# Refining an antibody against a C_GCAxxG_C_C family protein

Our target was a C_GCAxxG_C_C family protein from the PVC group of bacteria. Its site combined helices, bearing both hydrophobic and charged side chains, with a glycine-rich loop.

Target sequence: MPIQKVLTAYTQERLNCAQSVLRGFQDKTGISQEAIDEARAFGGGRAYEGRCGALYAALELIKSSQAKEAMIHTFIQQAGSDKCREIRKIGKLKCIDCVRLAAEELVKLSDTNFIQ

Starting antibody Fv: VH: EVQLVESGAEVKKPGASVKVSCKASGYTFTRYYMHWVRQAPGQRLEWMGWIHPKEDSTKYSQKFQDRVTITRDTSASTAYMELSSLRSEDTAIYYCARGYPDLEDLLSSGSTTAGVYWGQGTLVTVSS VL: QSALTQPASVSGSPGQSITISCTGTSSDVDDFEYVSWFQQHPGKAPKLMLYDVSKRPSGVSSRFSGSKSGNTASLTISGLQAEDEADYYCSSDLEDGVMVFGGGTKLTVL

Every structure and outcome here was predicted by computer, and none was tested experimentally. H: and L: mark the antibody's heavy and light chains, each numbered sequentially, and target residues have no prefix. Each step modified the best design so far, which we will call the template.

## 1. H:Leu103Lys + L:Asp31Leu

We began with H:Leu103 in CDR-H3, which rested against Phe42, Tyr56, Ala57 and Glu60, and L:Asp31 in CDR-L1, which formed a salt bridge with Arg46. What these replacements did to predicted binding was weaken it, so the template stayed.

No reliable pose emerged. Burying a charge or losing the salt bridge could each have been costly.

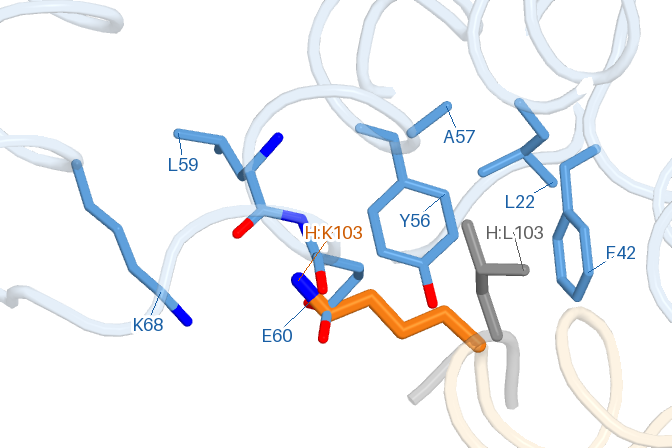
H:Leu103Lys overlaid on the template's pose, with the old side chain gray, the new one orange, and target residues including Phe42, Tyr56 and Glu60 blue. These views use one predicted model apiece and draw its polar contacts as dashes; a bond that most other predictions lack is treated as absent in the text.

## 2. H:Thr112Ser + L:Asp93Thr

H:Thr112 in CDR-H3 grazed Glu34, while L:Asp93 in CDR-L3 hydrogen-bonded to Arg46 through its backbone. Computationally, the binder carrying this pair compared favorably with the template, and took its place.

The serine brushed Glu38 as well, and the threonine kept the backbone bond. H:Leu106 gained contact with Phe42, although L:Asp30 lost its salt bridge to Arg88. These mixed changes did not clearly explain the gain.

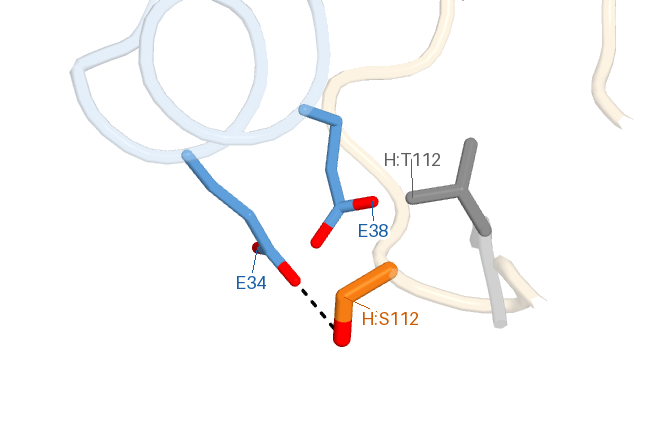
H:Thr112Ser beside the target's Glu34 and Glu38.

## 3. H:Leu103Lys + L:Asp28Asn

Here lysine again replaced the leucine lying against Phe42 and Tyr56, while L:Asp28 in CDR-L1 had no lasting target contact. Once both were introduced, the antibody became a much weaker binder in the prediction, and was set aside.

Its placement was uncertain. Two losses sharing the lysine suggested that this largely hydrophobic patch disfavored it, even with Glu60 nearby.

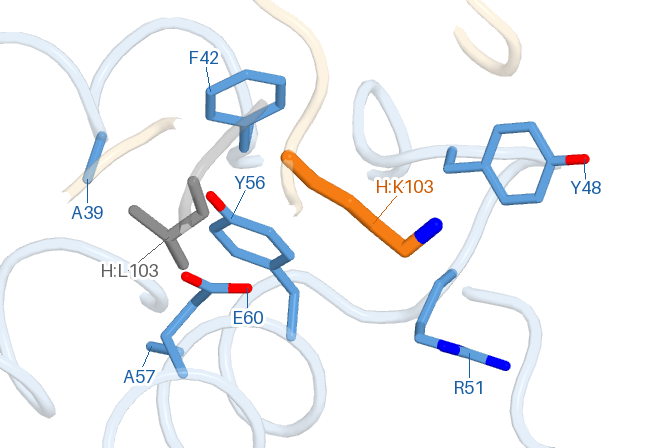
H:Leu103Lys with the target's Phe42, Tyr56, Ala57 and Glu60.

## 4. H:Leu103Met + L:Asp96Trp

The same leucine changed alongside L:Asp96 in CDR-L3, which hydrogen-bonded to the backbones of Gly45 and Gly50. The modelled effect was to weaken binding, and the template stood.

The pose was again unresolved. Methionine is hydrophobic but lacks leucine's branched shape, and tryptophan may have crowded the target's loop; either could have been responsible.

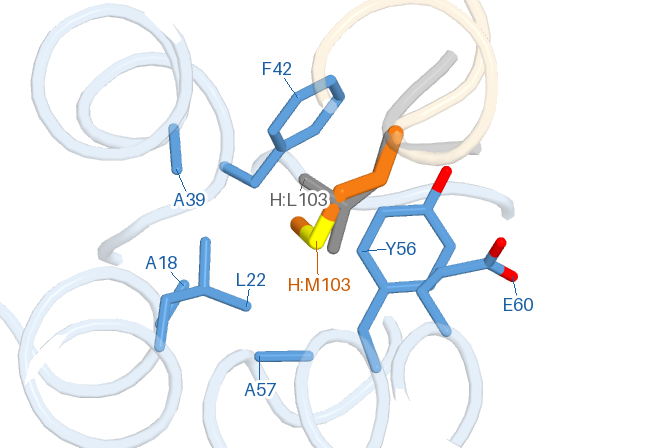
H:Leu103Met among the target's Leu22, Phe42, Tyr56 and Glu60.

## 5. H:Gly110Leu + L:Leu94Phe

H:Gly110 in CDR-H3 skimmed Ser32, Glu34 and Ala35, and L:Leu94 in CDR-L3 just reached Arg46. Computationally, this variant bound very unfavorably compared with the template, and was dropped.

We had no dependable complex to inspect. Both replacements added bulk, and losing glycine may also have restricted a turn in CDR-H3.

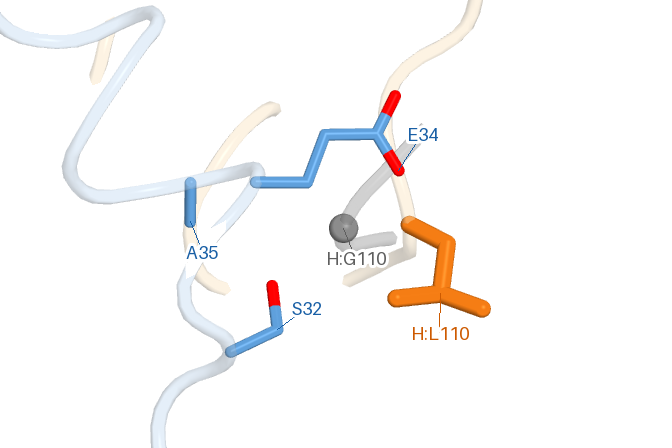
H:Gly110Leu near the target's Ser32, Glu34 and Ala35.

## 6. H:Leu103Thr + L:Gly97Asp

H:Leu103 occupied the patch around Phe42, whereas L:Gly97 in CDR-L3 only brushed Arg46. With these replacements, the antibody became a far weaker predicted binder, leaving the template in place.

No clear binding mode appeared. The smaller, polar threonine plausibly underfilled the patch, while aspartate may have strained the light-chain loop.

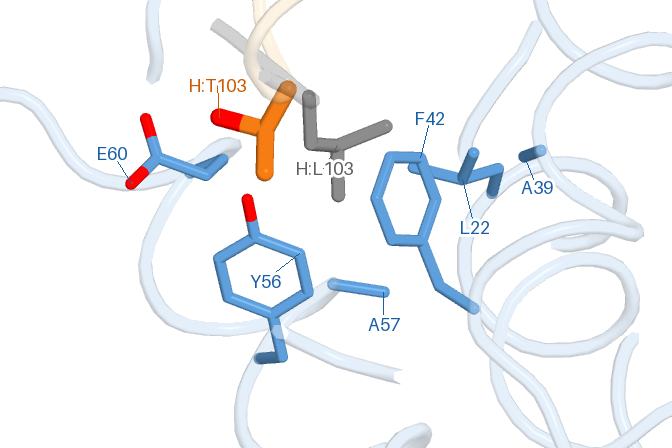
H:Leu103Thr overlaid on the template's pose, with the target's Phe42, Tyr56 and Glu60.

## 7. H:Ser111Asp + L:Leu94Arg

Both residues made glancing contacts, H:Ser111 in CDR-H3 with Glu34 and L:Leu94 with Arg46. What the pair did to computed binding was weaken it sharply, so neither was kept.

The pose was uncertain, but notice that each replacement put a charge near a like charge on the target. Repulsion was therefore a reasonable guess.

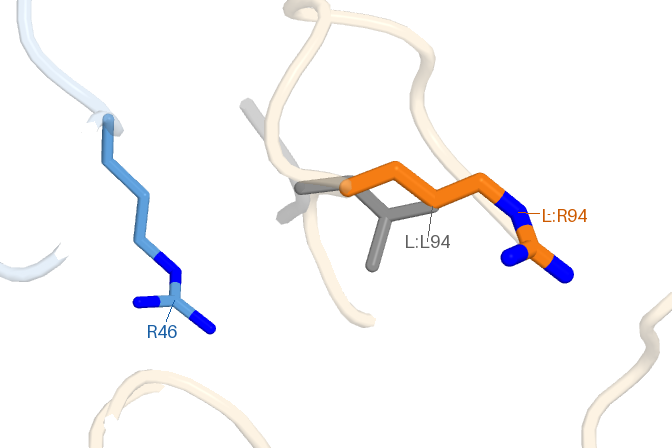
L:Leu94Arg overlaid on the template's pose, beside the target's Arg46.

## 8. H:Leu106Ile + L:Asp31Tyr

H:Leu106 in CDR-H3 lay against Glu38 and Phe42, while L:Asp31 by now had no consistent partner. Computationally, the binder carrying these replacements compared very favorably with the template, and succeeded it.

Isoleucine kept both contacts and added Ala35; the tyrosine found no stable contact. Elsewhere, hydrogen bonds appeared from H:Tyr33 and H:Ser57 to Tyr48, and from the H:Thr113 backbone to Glu38. Isoleucine, branching nearer the backbone, may have seated the loop better on the helix, though neither replacement was tested alone.

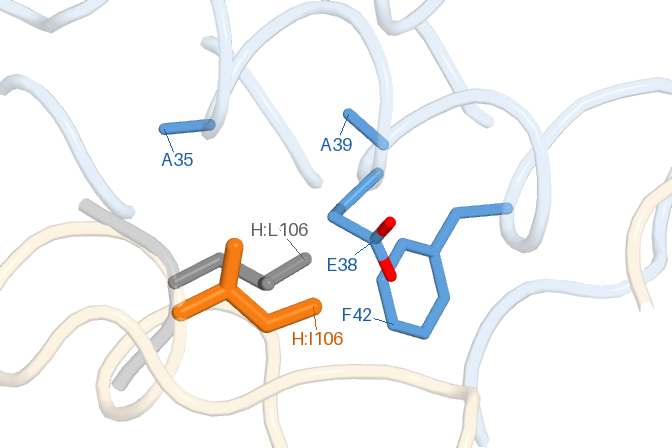
H:Leu106Ile with the target's Ala35, Glu38, Ala39 and Phe42.

## 9. H:Thr113Gly + L:Glu33Asp

H:Thr113 in CDR-H3 touched Ala41 and hydrogen-bonded to Glu38 through both backbone and side chain. L:Glu33 in CDR-L1 formed a salt bridge with Arg40. Once both were shortened, the antibody became a weaker binder in the model, and the template remained.

Aspartate preserved its bridge, but glycine lost hold of the target. The H:Ser57 bond to Tyr48 and the L:Asp52 bridge to Arg40 also disappeared, and together these losses probably accounted for the decline.

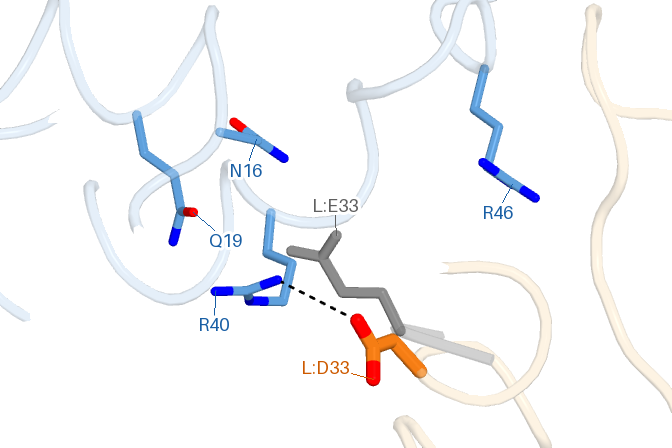
L:Glu33Asp with the target's Asn16, Gln19, Arg40 and Arg46.

## 10. H:Pro101Ala + L:Asp30Glu

H:Pro101 in CDR-H3 lightly touched Phe42, as L:Asp30 in CDR-L1 did Arg46. The predicted effect was to weaken binding greatly, and the pair was discarded.

Alanine still grazed Phe42, and glutamate brushed Gly44 and Arg46, so the contacts offered little explanation. Perhaps proline's rigidity had helped shape CDR-H3.

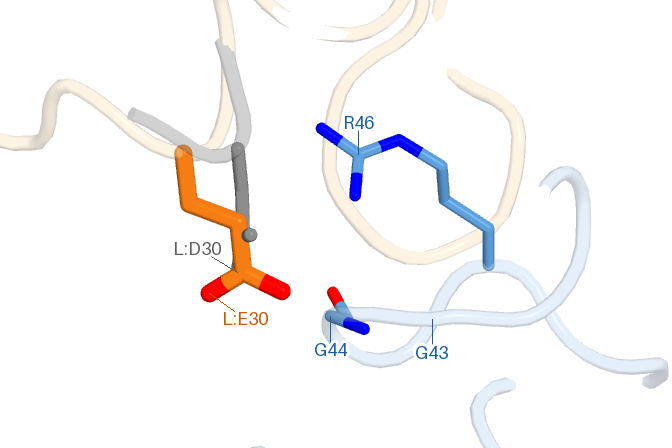
L:Asp30Glu near the target's Gly43, Gly44 and Arg46.

## 11. H:Leu103Phe + H:Leu107Lys

These CDR-H3 leucines both touched Glu60, with H:Leu103 also against Phe42, Tyr56 and Ala57, and H:Leu107 against Leu22 and Ile31. Computationally, the variant bound far less favorably than the template, which we retained.

It could not be placed reliably. Phenylalanine may have been too large, and lysine would likely have paid a penalty among hydrophobic neighbors.

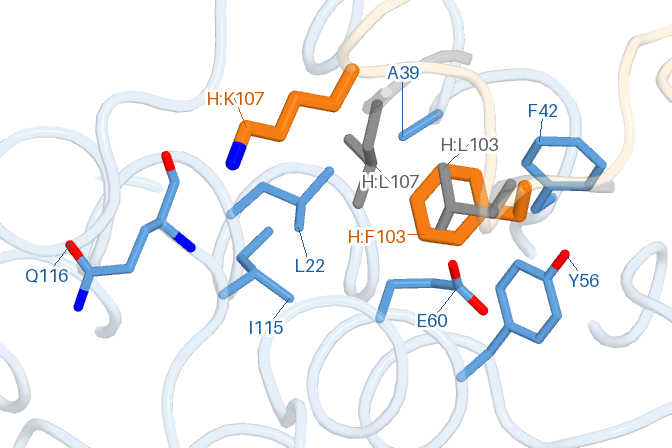
H:Leu103Phe + H:Leu107Lys with the target's Leu22, Phe42, Tyr56 and Glu60.

## 12. H:Thr113Gly + L:Met99Trp

We returned to H:Thr113, bonded to Glu38 and touching Ala41, now with L:Met99 in CDR-L3, which had no regular target contact. Once these replacements were introduced, the antibody became a tighter predicted binder, and the new template.

This time glycine kept the backbone bond to Glu38, and H:Tyr100 gained hydrogen bonds to that residue. H:Ser57 settled against Tyr48, while H:Tyr33 drew back from it and L:Glu95 lost a bridge to Arg88. Tryptophan did not engage the target, but the contrast with step 9 suggested that the glycine's effect depended on its companion, or that the companions drove both outcomes.

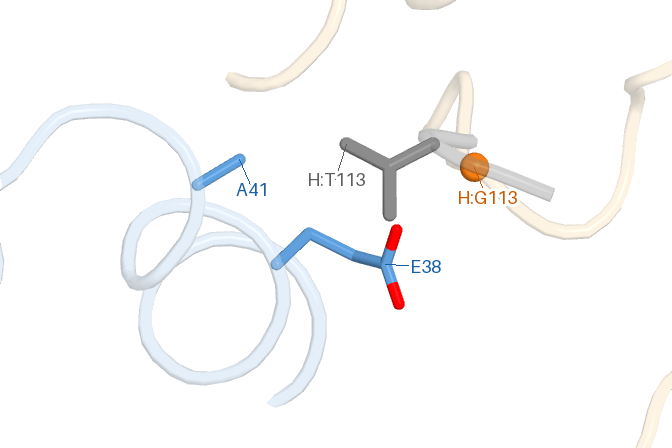
H:Thr113Gly beside the target's Glu38 and Ala41.

## 13. H:Tyr33Arg + H:Asp102Tyr

H:Tyr33 in CDR-H1 now only grazed Tyr48, and H:Asp102 in CDR-H3 skimmed Phe42 and Tyr56. What these replacements did to modelled binding was weaken it severely, so the template held.

Both new side chains made only faint contacts. Although L:Glu95 reached Gly45, H:Trp50 lost its packing against Tyr48 and H:Tyr100 its bonds to Glu38, suggesting that the damage came through neighboring residues.

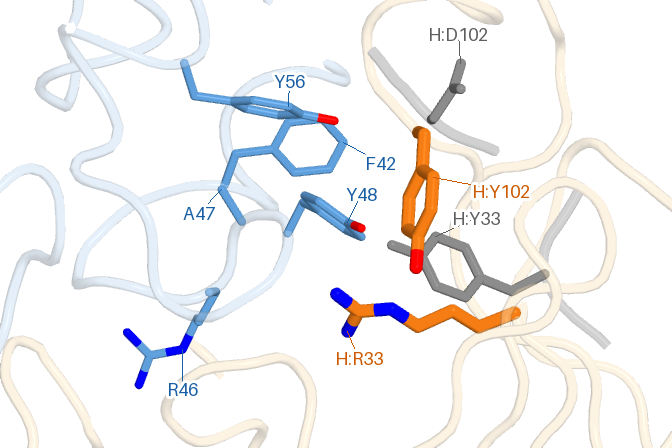
H:Tyr33Arg + H:Asp102Tyr with the target's Phe42, Arg46, Tyr48 and Tyr56.

## 14. H:Leu103Trp + L:Asp28Glu

H:Leu103 still nestled against Phe42, Tyr56, Ala57 and Glu60, and L:Asp28 remained without a steady partner. With this pair, the antibody became a much weaker binder by computation, and was not carried forward.

No trustworthy pose resulted. Tryptophan was plausibly too bulky, although the light-chain replacement could have contributed.

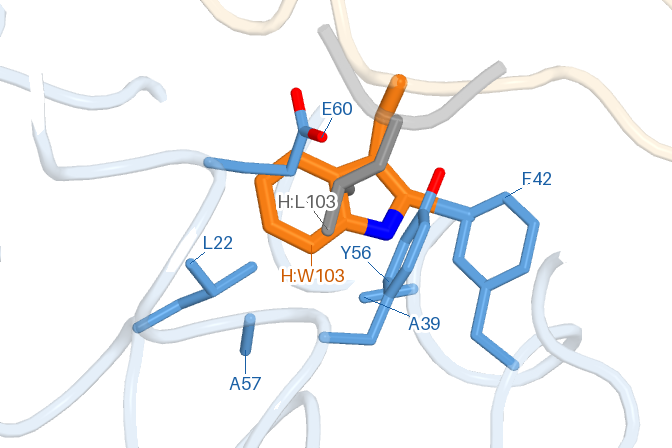
H:Leu103Trp among the target's Leu22, Phe42, Tyr56 and Glu60.

## What the target wanted from a binder

The best design came from step 12 and carried H:Leu106Ile + H:Thr112Ser + H:Thr113Gly + L:Asp31Tyr + L:Asp93Thr + L:Met99Trp. It was predicted to bind far better than the start.

Final sequence: VH: EVQLVESGAEVKKPGASVKVSCKASGYTFTRYYMHWVRQAPGQRLEWMGWIHPKEDSTKYSQKFQDRVTITRDTSASTAYMELSSLRSEDTAIYYCARGYPDLEDILSSGSSGAGVYWGQGTLVTVSS VL: QSALTQPASVSGSPGQSITISCTGTSSDVDYFEYVSWFQQHPGKAPKLMLYDVSKRPSGVSSRFSGSKSGNTASLTISGLQAEDEADYYCSSTLEDGVWVFGGGTKLTVL

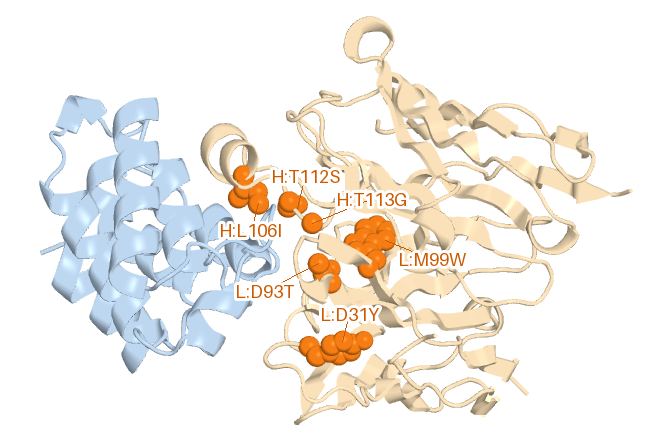
The whole final complex, with the target pale blue, the binder pale orange, and side chains that differ from the start as orange spheres.

So what did the predictions favor? At the center were branched aliphatic side chains: H:Leu103 against Phe42 and Tyr56, H:Ile106 against Ala35 and Phe42, and H:Leu107 against Leu22 and Ile31. Glu38 took polar partners, namely H:Tyr100, L:Tyr51, L:Lys55 and the H:Gly113 backbone, while H:Trp50, H:His52, H:Glu55 and H:Ser57 surrounded Tyr48.

The favored light chain met arginines with acids: L:Glu33 and L:Asp52 at Arg40, L:Glu95 at Arg85, and L:Asp30 at Arg88. L:Asp96 and L:Gly97 bonded backbone to backbone with Gly45 and Arg46.

Because replacements came in pairs, our warnings about single positions remain inferences. Still, every variant lacking H:Leu103 fared worse. The predictions also argued against putting charge into the hydrophobic patch, bringing like charges together, or giving up H:Pro101, H:Gly110 and L:Gly97, which probably shaped their loops.